# Editing a minibinder against a UPF0223 family protein

The binder covers a mostly helical surface on a UPF0223 family protein from Acholeplasmatales. A patch of valines and a phenylalanine lies among charged side chains, with the target's N-terminal loop at one edge. All structures and binding outcomes here are computed, not measured, and may be mistaken.

Target sequence: MKNKNYDIDFELFTVEEVVKIVGFFKLIEDAKTKRIDKDLLIRKYKEYRSIINSIALEKKYDRMLYEKSGVSIYHTIKNLH

Starting binder, 69 residues: SERIYRLAMRLLNYLVENGVRSYLRRENIRRFLRDEGFSREEIEEVMRDEEARRLLERVVREFARDLAQ

This is the structural model for those sequences.
Amino acid sequence: MKNKNYDIDFELFTVEEVVKIVGFFKLIEDAKTKRIDKDLLIRKYKEYRSIINSIALEKKYDRMLYEKSGVSIYHTIKNLH
Amino acid sequence: SERIYRLAMRLLNYLVENGVRSYLRRENIRRFLRDEGFSREEIEEVMRDEEARRLLERVVREFARDLAQ
Repeated sequence: MKNKNYDIDFELFTVEEVVKIVGFFKLIEDAKTKRIDKDLLIRKYKEYRSIINSIALEKKYDRMLYEKSGVSIYHTIKNLH
Repeated sequence: SERIYRLAMRLLNYLVENGVRSYLRRENIRRFLRDEGFSREEIEEVMRDEEARRLLERVVREFARDLAQ
């Protein structure tokens, strides 16, 4: 389904990396309505950032996810306390 | 191979949306293809294509591994 697809720059990443990126986006979306283990979320966030390795892409994907799902990665991580 | 890669990304989105933990078997990949509108003949063509099948199976395995926390 096109409207539910994440807009990821697939040419920049391996299959394993894309799986981790998509999994992280899903985890952030789940955190909107479910209690998520903070240590898990922090661990996946660090892994995500290391894969993306670009502040510009982080901003691009944060905007994309907000437009798609109404959640912000930055706010989700910031509010873990 | 670009077409097959894009199909693999559609499978990944399908797994995310449906949350199906039992998608580790070929039967579930066939089910995905059917739900995406592939005919019986097209599904068998995909499943006989070793590169396509292995990539789709790899997506399922990697997604399951990522969910195992």

The binder's first helix lays Tyr5, Met9, Leu12 and Val16 across target Phe10, Val18, Val19, Val22 and Lys26, while its Asn13 meets target Asn5. Its fourth helix brings Glu62 beside target Glu16, and Asp66 beside target Lys44 and Glu47. Every edited residue belongs to the binder, and each design is built on and compared with the running best, initially the starting sequence.

## Isoleucine in place of Glu62

Glu62, on the fourth helix, rests against target Val19 and the like-charged Glu16. The predicted verdict on isoleucine is neutral, and the running best stands. The variant has no reliable pose to inspect, but removing the apparent charge conflict this way brings no evident benefit.

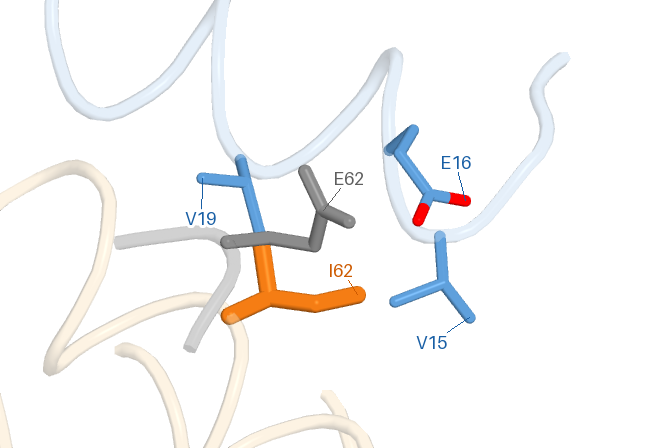
Isoleucine in place of Glu62 near target Val15, Glu16 and Val19, with the old side chain gray, the new one orange and target residues blue. Each close-up shows one of several predicted models, with close polar atoms joined by dashes; some don't hold up in repeat predictions, and the text doesn't count them.

## Lysine in place of Phe63

The neighboring Phe63 only grazes target Val19. Lysine here is predicted to be unfavorable and is dropped. No dependable pose emerges; a charge may be poorly suited to the edge of the valine patch.

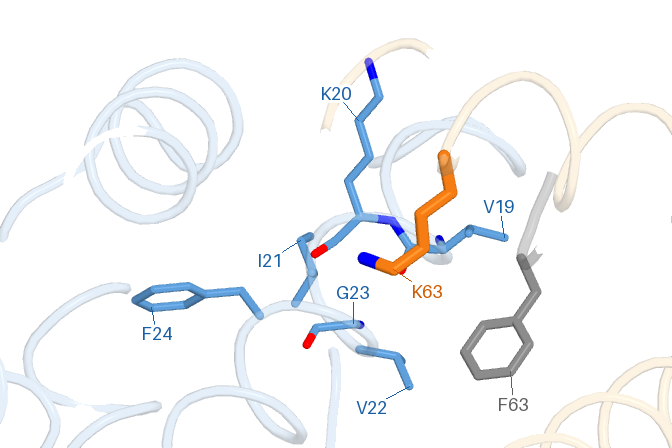
Lysine in place of Phe63, laid onto the earlier pose, with target Val19, Lys20 and Gly23.

## Glutamine in place of Glu62

Glutamine keeps the shape of Glu62, which touches target Glu16 and Val19, but removes its charge. The binder bearing it is predicted to stick less well than the running best. Its placement is uncertain, leaving unexplained why glutamine fares worse than isoleucine.

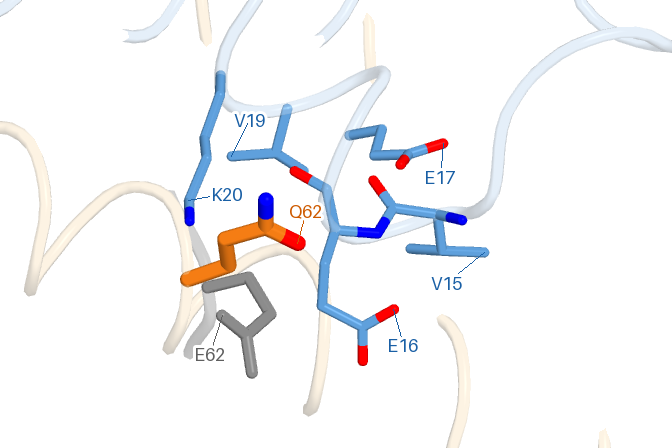
Glutamine in place of Glu62, laid onto the earlier pose, with target Glu16, Val19 and Lys20.

## Phenylalanine in place of Leu12, glutamine in place of Arg58

Consider these edits together: Leu12 nestles against target Val18, Val19 and Val22, while Arg58, on the fourth helix, brushes target Val15. Predicted affinity is lowered, and neither edit is kept. A ring might crowd the valines, but without a trustworthy pose or separate variants, the cause stays open.

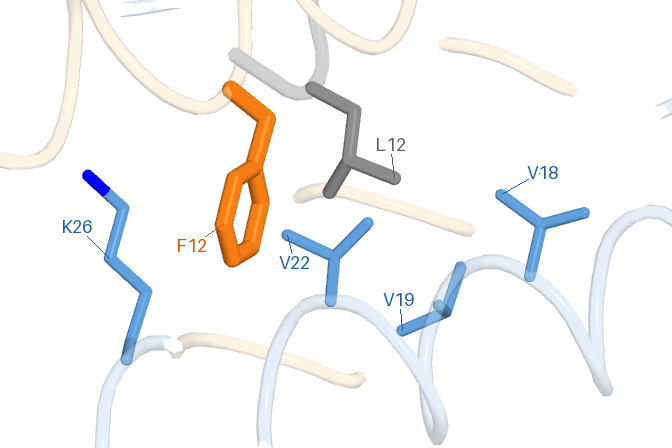
Phenylalanine in place of Leu12, with target Val18, Val19, Val22 and Lys26.

## Phenylalanine in place of Asn13, aspartate in place of Glu17

On the first helix, Asn13 touches and hydrogen-bonds to target Asn5, and Glu17 scarcely reaches target Lys4. The paired change greatly helps predicted binding and becomes the running best.

Phe13 contacts target Asn5, Tyr6, Phe10 and Val22, while Asp17 has no lasting partner. Farther along, binder Asp66 gains contact with target Lys20. The ring plausibly buries nonpolar surface between the target's loop and helix, though the two edits' contributions are not separated.

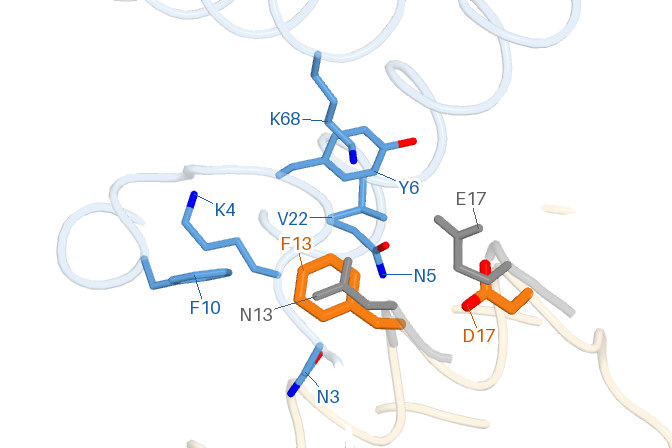
Phenylalanine in place of Asn13 and aspartate in place of Glu17, with target Lys4, Asn5, Tyr6, Phe10 and Val22.

## Glutamine in place of Tyr5

Tyr5, early in the first helix, leans on target Phe10. The verdict on glutamine is a large predicted loss, so tyrosine stays. The pose is unresolved, but an amide is probably a poor substitute for one ring lying against another.

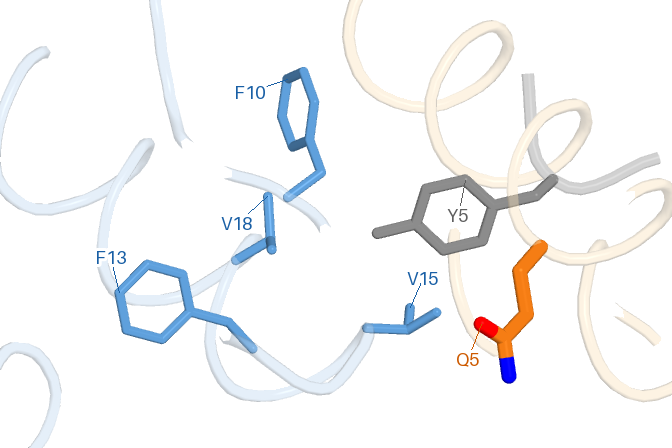
Glutamine in place of Tyr5, with target Phe10, Val15 and Val18.

## Lysine in place of Glu62

Lysine reverses the charge that Glu62 holds beside target Glu16 and Val19. It is predicted to be strongly unfavorable and is discarded, with no credible pose. None of the three replacements improves on glutamate, so simple repulsion from target Glu16 does not explain this position.

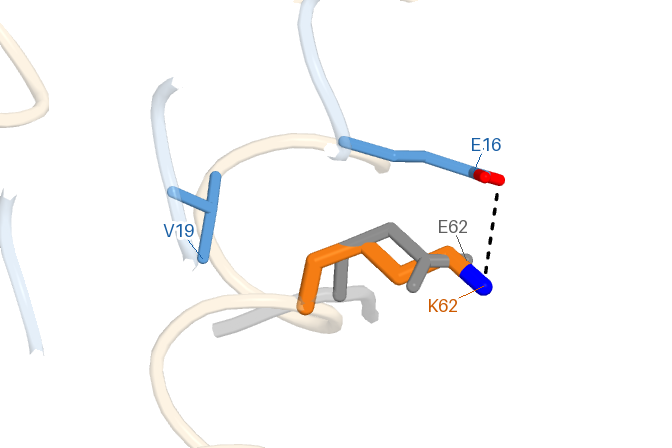
Lysine in place of Glu62, with target Glu16 and Val19.

## Valine in place of Leu12

Valine shortens the side chain that meets target Val18, Val19 and Val22. This binder is expected to stick far less well than the running best, which keeps leucine. No firm pose is available. Valine may fall short of the patch, and it also favors helices less than leucine does.

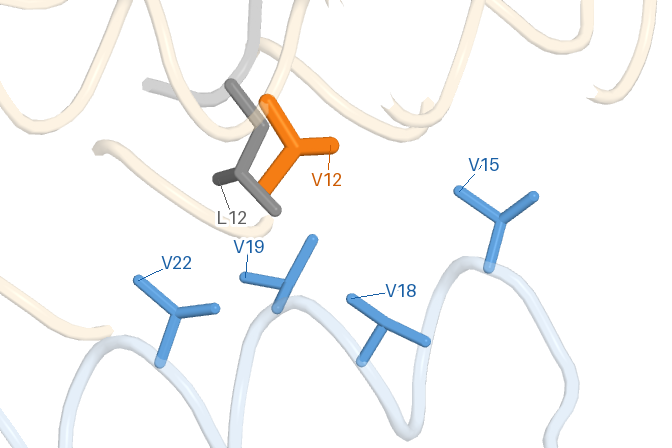
Valine in place of Leu12, with target Val18, Val19 and Val22.

## Phenylalanine in place of Gln69

Consider the binder's last residue, Gln69, which touches target Leu40 and hydrogen-bonds to target Arg43. With phenylalanine, predicted affinity is sharply lowered, and the edit is dropped.

The ring meets target Leu40 and Lys44, but the hydrogen bond disappears, as does binder Arg58's contact with target Val15. Nonpolar contact at this end apparently cannot repay those losses.

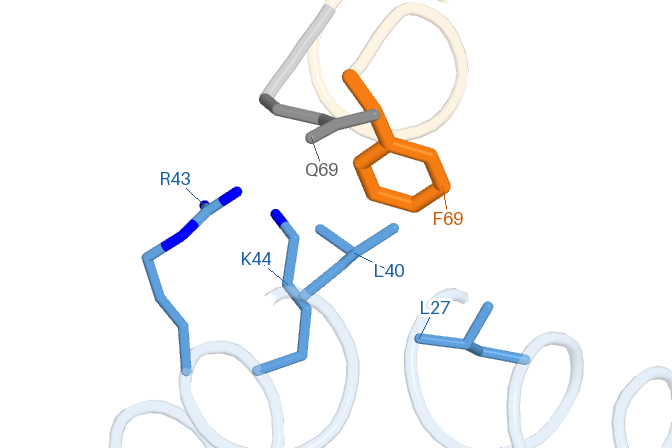
Phenylalanine in place of Gln69, with target Leu40, Arg43 and Lys44.

## Glutamine in place of Tyr5, leucine in place of Met9

Tyr5 and Met9, a helical turn apart, both lie against target Phe10. The double change badly hurts predicted binding and is not kept.

Gln5 finds no steady partner, and Leu9 touches target Val18 instead. Binder Phe13 loses target Tyr6, and binder Arg58 loses target Val15, suggesting a shifted interface. Gln5 alone already causes a large predicted loss, so leucine's share is unclear.

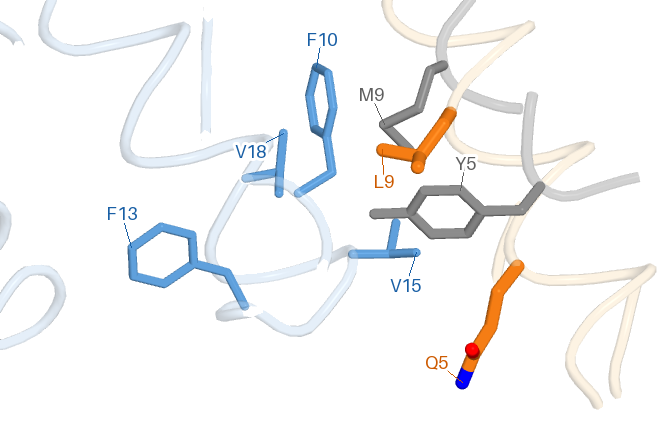
Glutamine in place of Tyr5 and leucine in place of Met9, with target Phe10, Val15 and Val18.

## Asparagine in place of Phe13, glutamate in place of Arg40

Phe13 spans target Asn5, Tyr6, Phe10 and Val22, whereas Arg40, on the third helix, has no regular contact with the target. The verdict is a large predicted loss, and both edits are dropped. No convincing pose results. Losing the ring is the likelier cause, although the charge reversal could disturb the binder itself.

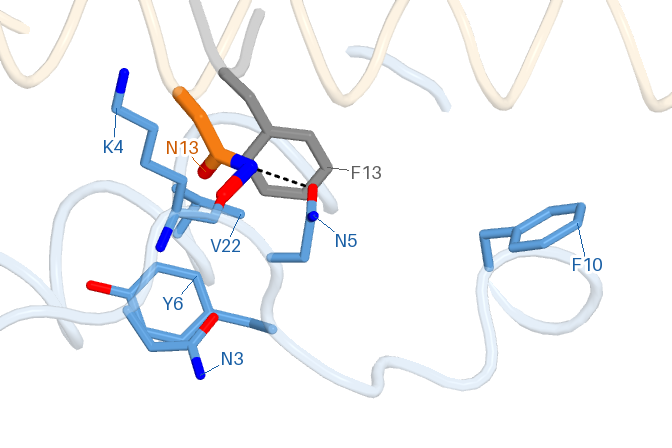
Asparagine in place of Phe13, with target Asn5, Tyr6, Phe10 and Val22.

## Tyrosine in place of Asp66

Asp66 touches target Lys20, forms a salt bridge and a backbone hydrogen bond with target Lys44, and sits near the like-charged target Glu47. Tyrosine is predicted to be favorable and joins the running best.

The ring lies against target Lys20, Gly23 and Lys44, hydrogen-bonding to the backbone of target Phe24. The backbone bond to Lys44 survives, and binder Phe63 now rests on target Val19. Glycine's lack of a side chain probably leaves room for the ring, whose contacts, with relief from Glu47, seem to outweigh the salt bridge.

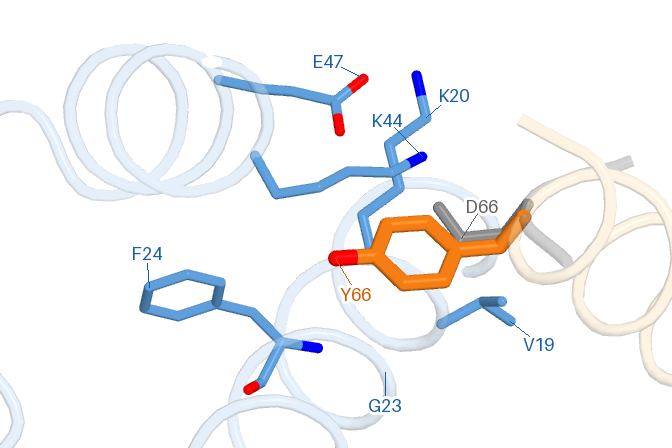
Tyrosine in place of Asp66, with target Lys20, Gly23, Phe24, Lys44 and Glu47.

## Glutamine in place of Tyr5, alongside Tyr66

Tyr5 still contacts target Phe10 in the updated design. The binder bearing glutamine is predicted to stick less well than the running best, so tyrosine remains. Gln5 makes no persistent contact, again suggesting that target Phe10 needs a broad nonpolar partner here.

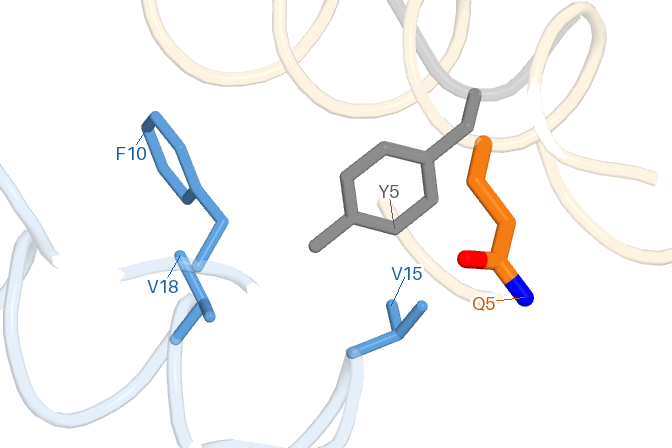
Glutamine in place of Tyr5, with target Phe10, Val15 and Val18.

## Leucine in place of Met9

Consider leucine alone, replacing the methionine that touches target Phe10. Predicted affinity is greatly lowered, and methionine stays.

Leu9 still reaches target Phe10, but binder Tyr5, Phe13 and Val16 lose target Phe10, Val22 and Lys26, respectively. Leucine's branched shape may keep the whole first helix from seating properly.

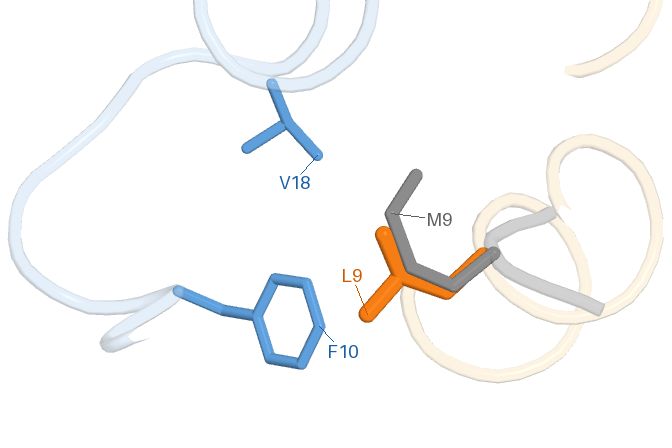
Leucine in place of Met9, with target Phe10 and Val18.

## Tyrosine in place of Phe63

Tyrosine adds a hydroxyl to the ring resting on target Val19. The change helps predicted binding and is carried forward. Tyr63 touches the same valine and no new partner, so the contacts do not explain the gain. Alongside the lysine result, it suggests that a ring suits this position.

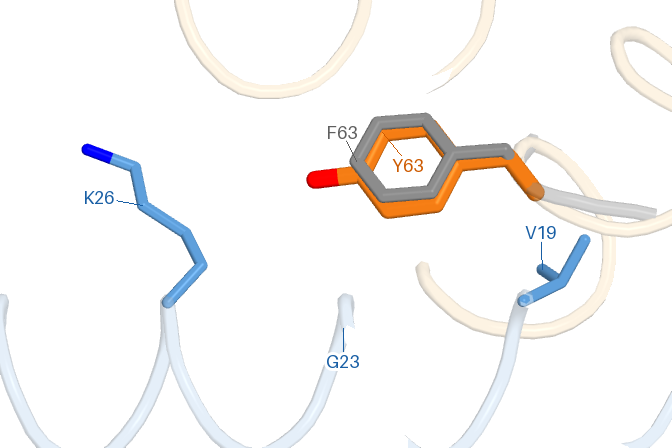
Tyrosine in place of Phe63, with target Val19, Gly23 and Lys26.

## Alanine in place of Phe13, methionine in place of Arg58

Phe13 contacts target Asn5, Tyr6, Phe10 and Val22, while Arg58 now touches target Val15 and forms a salt bridge with target Glu16. The verdict is a predicted loss, and the running best stands.

Ala13 has no stable contact. Met58 touches target Val15 and Glu16 but cannot form the salt bridge. Either loss could be responsible.

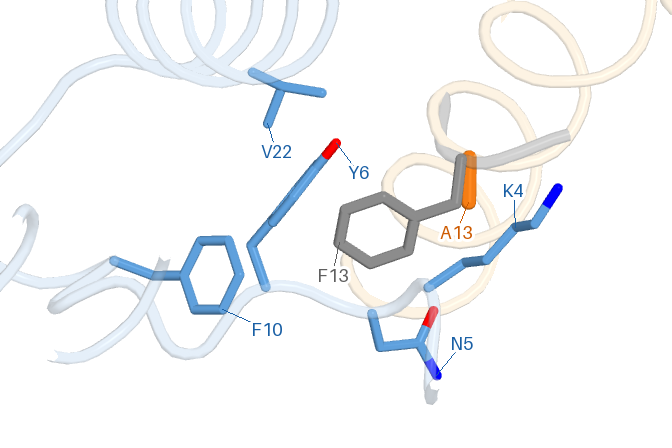
Alanine in place of Phe13, with target Asn5, Tyr6, Phe10 and Val22.

## Glutamine in place of Met9

Glutamine puts a polar side chain of similar length where Met9 meets target Phe10. It has essentially no predicted effect, and methionine is retained. Gln9 preserves the contact. Since leucine fares much worse, a slender, flexible stem may matter more here than hydrophobicity.

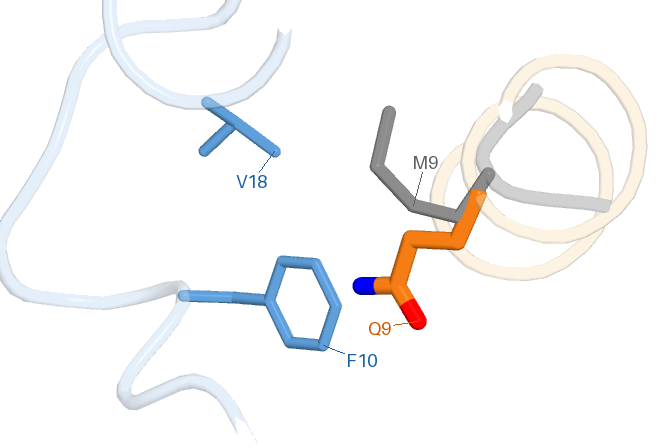
Glutamine in place of Met9, with target Phe10 and Val18.

## Aspartate in place of Tyr66

Aspartate restores the starting residue where Tyr66 meets target Lys20, Gly23, Lys44 and the Phe24 backbone. This binder is predicted to stick less well than the running best, so tyrosine stays.

Asp66 regains the salt bridge with target Lys44, but loses target Gly23 and Phe24 and again approaches target Glu47. The reversal supports the inference that the ring's fit outweighs the charge pair.

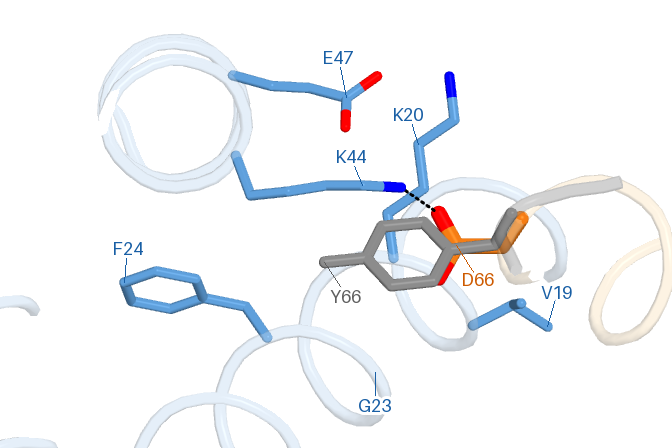
Aspartate in place of Tyr66, with target Lys20, Gly23, Phe24, Lys44 and Glu47.

## The final design

The overall best carries Phe13, Asp17, Tyr63 and Tyr66. It has a confidently modelled interface and is predicted to bind far better than the starting design.

Final sequence: SERIYRLAMRLLFYLVDNGVRSYLRRENIRRFLRDEGFSREEIEEVMRDEEARRLLERVVREYARYLAQ

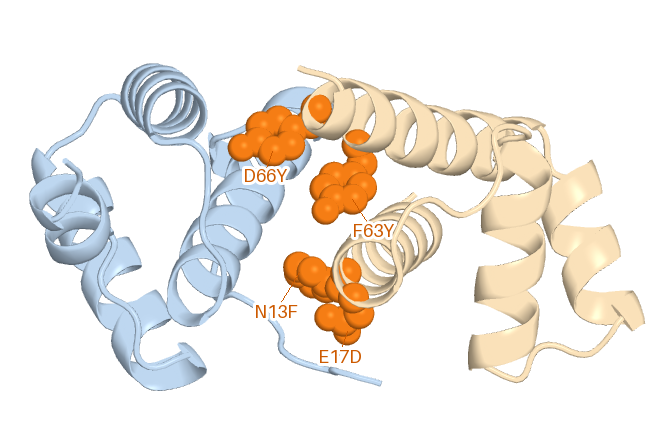
The whole final complex, with the target pale blue, the binder pale orange and the side chains that differ from the start as orange spheres.

## What this target wants

On the binder's first helix, the predictions favor tyrosine at position 5 against target Phe10, a slender methionine or glutamine at 9, and leucine at 12 against the target's valines. They also favor phenylalanine at 13, reaching target Tyr6, Phe10 and Val22, although that position is only ever edited together with another.

On the fourth helix, they favor tyrosine at 63 against target Val19 and tyrosine at 66 over target Gly23, between the target's lysines. Glutamate at 62 holds up despite target Glu16, with isoleucine about equal. Arg58, paired with target Glu16, is reasonable to keep but untested alone. Just beyond the helix, glutamine is preferred to phenylalanine at 69, beside target Arg43.

The predictions argue against glutamine at 5 or 62, leucine at 9, valine at 12, lysine at 62 or 63, and aspartate at 66. Overall, they favor side chains shaped to the target's nonpolar surface over those that merely complement a nearby charge.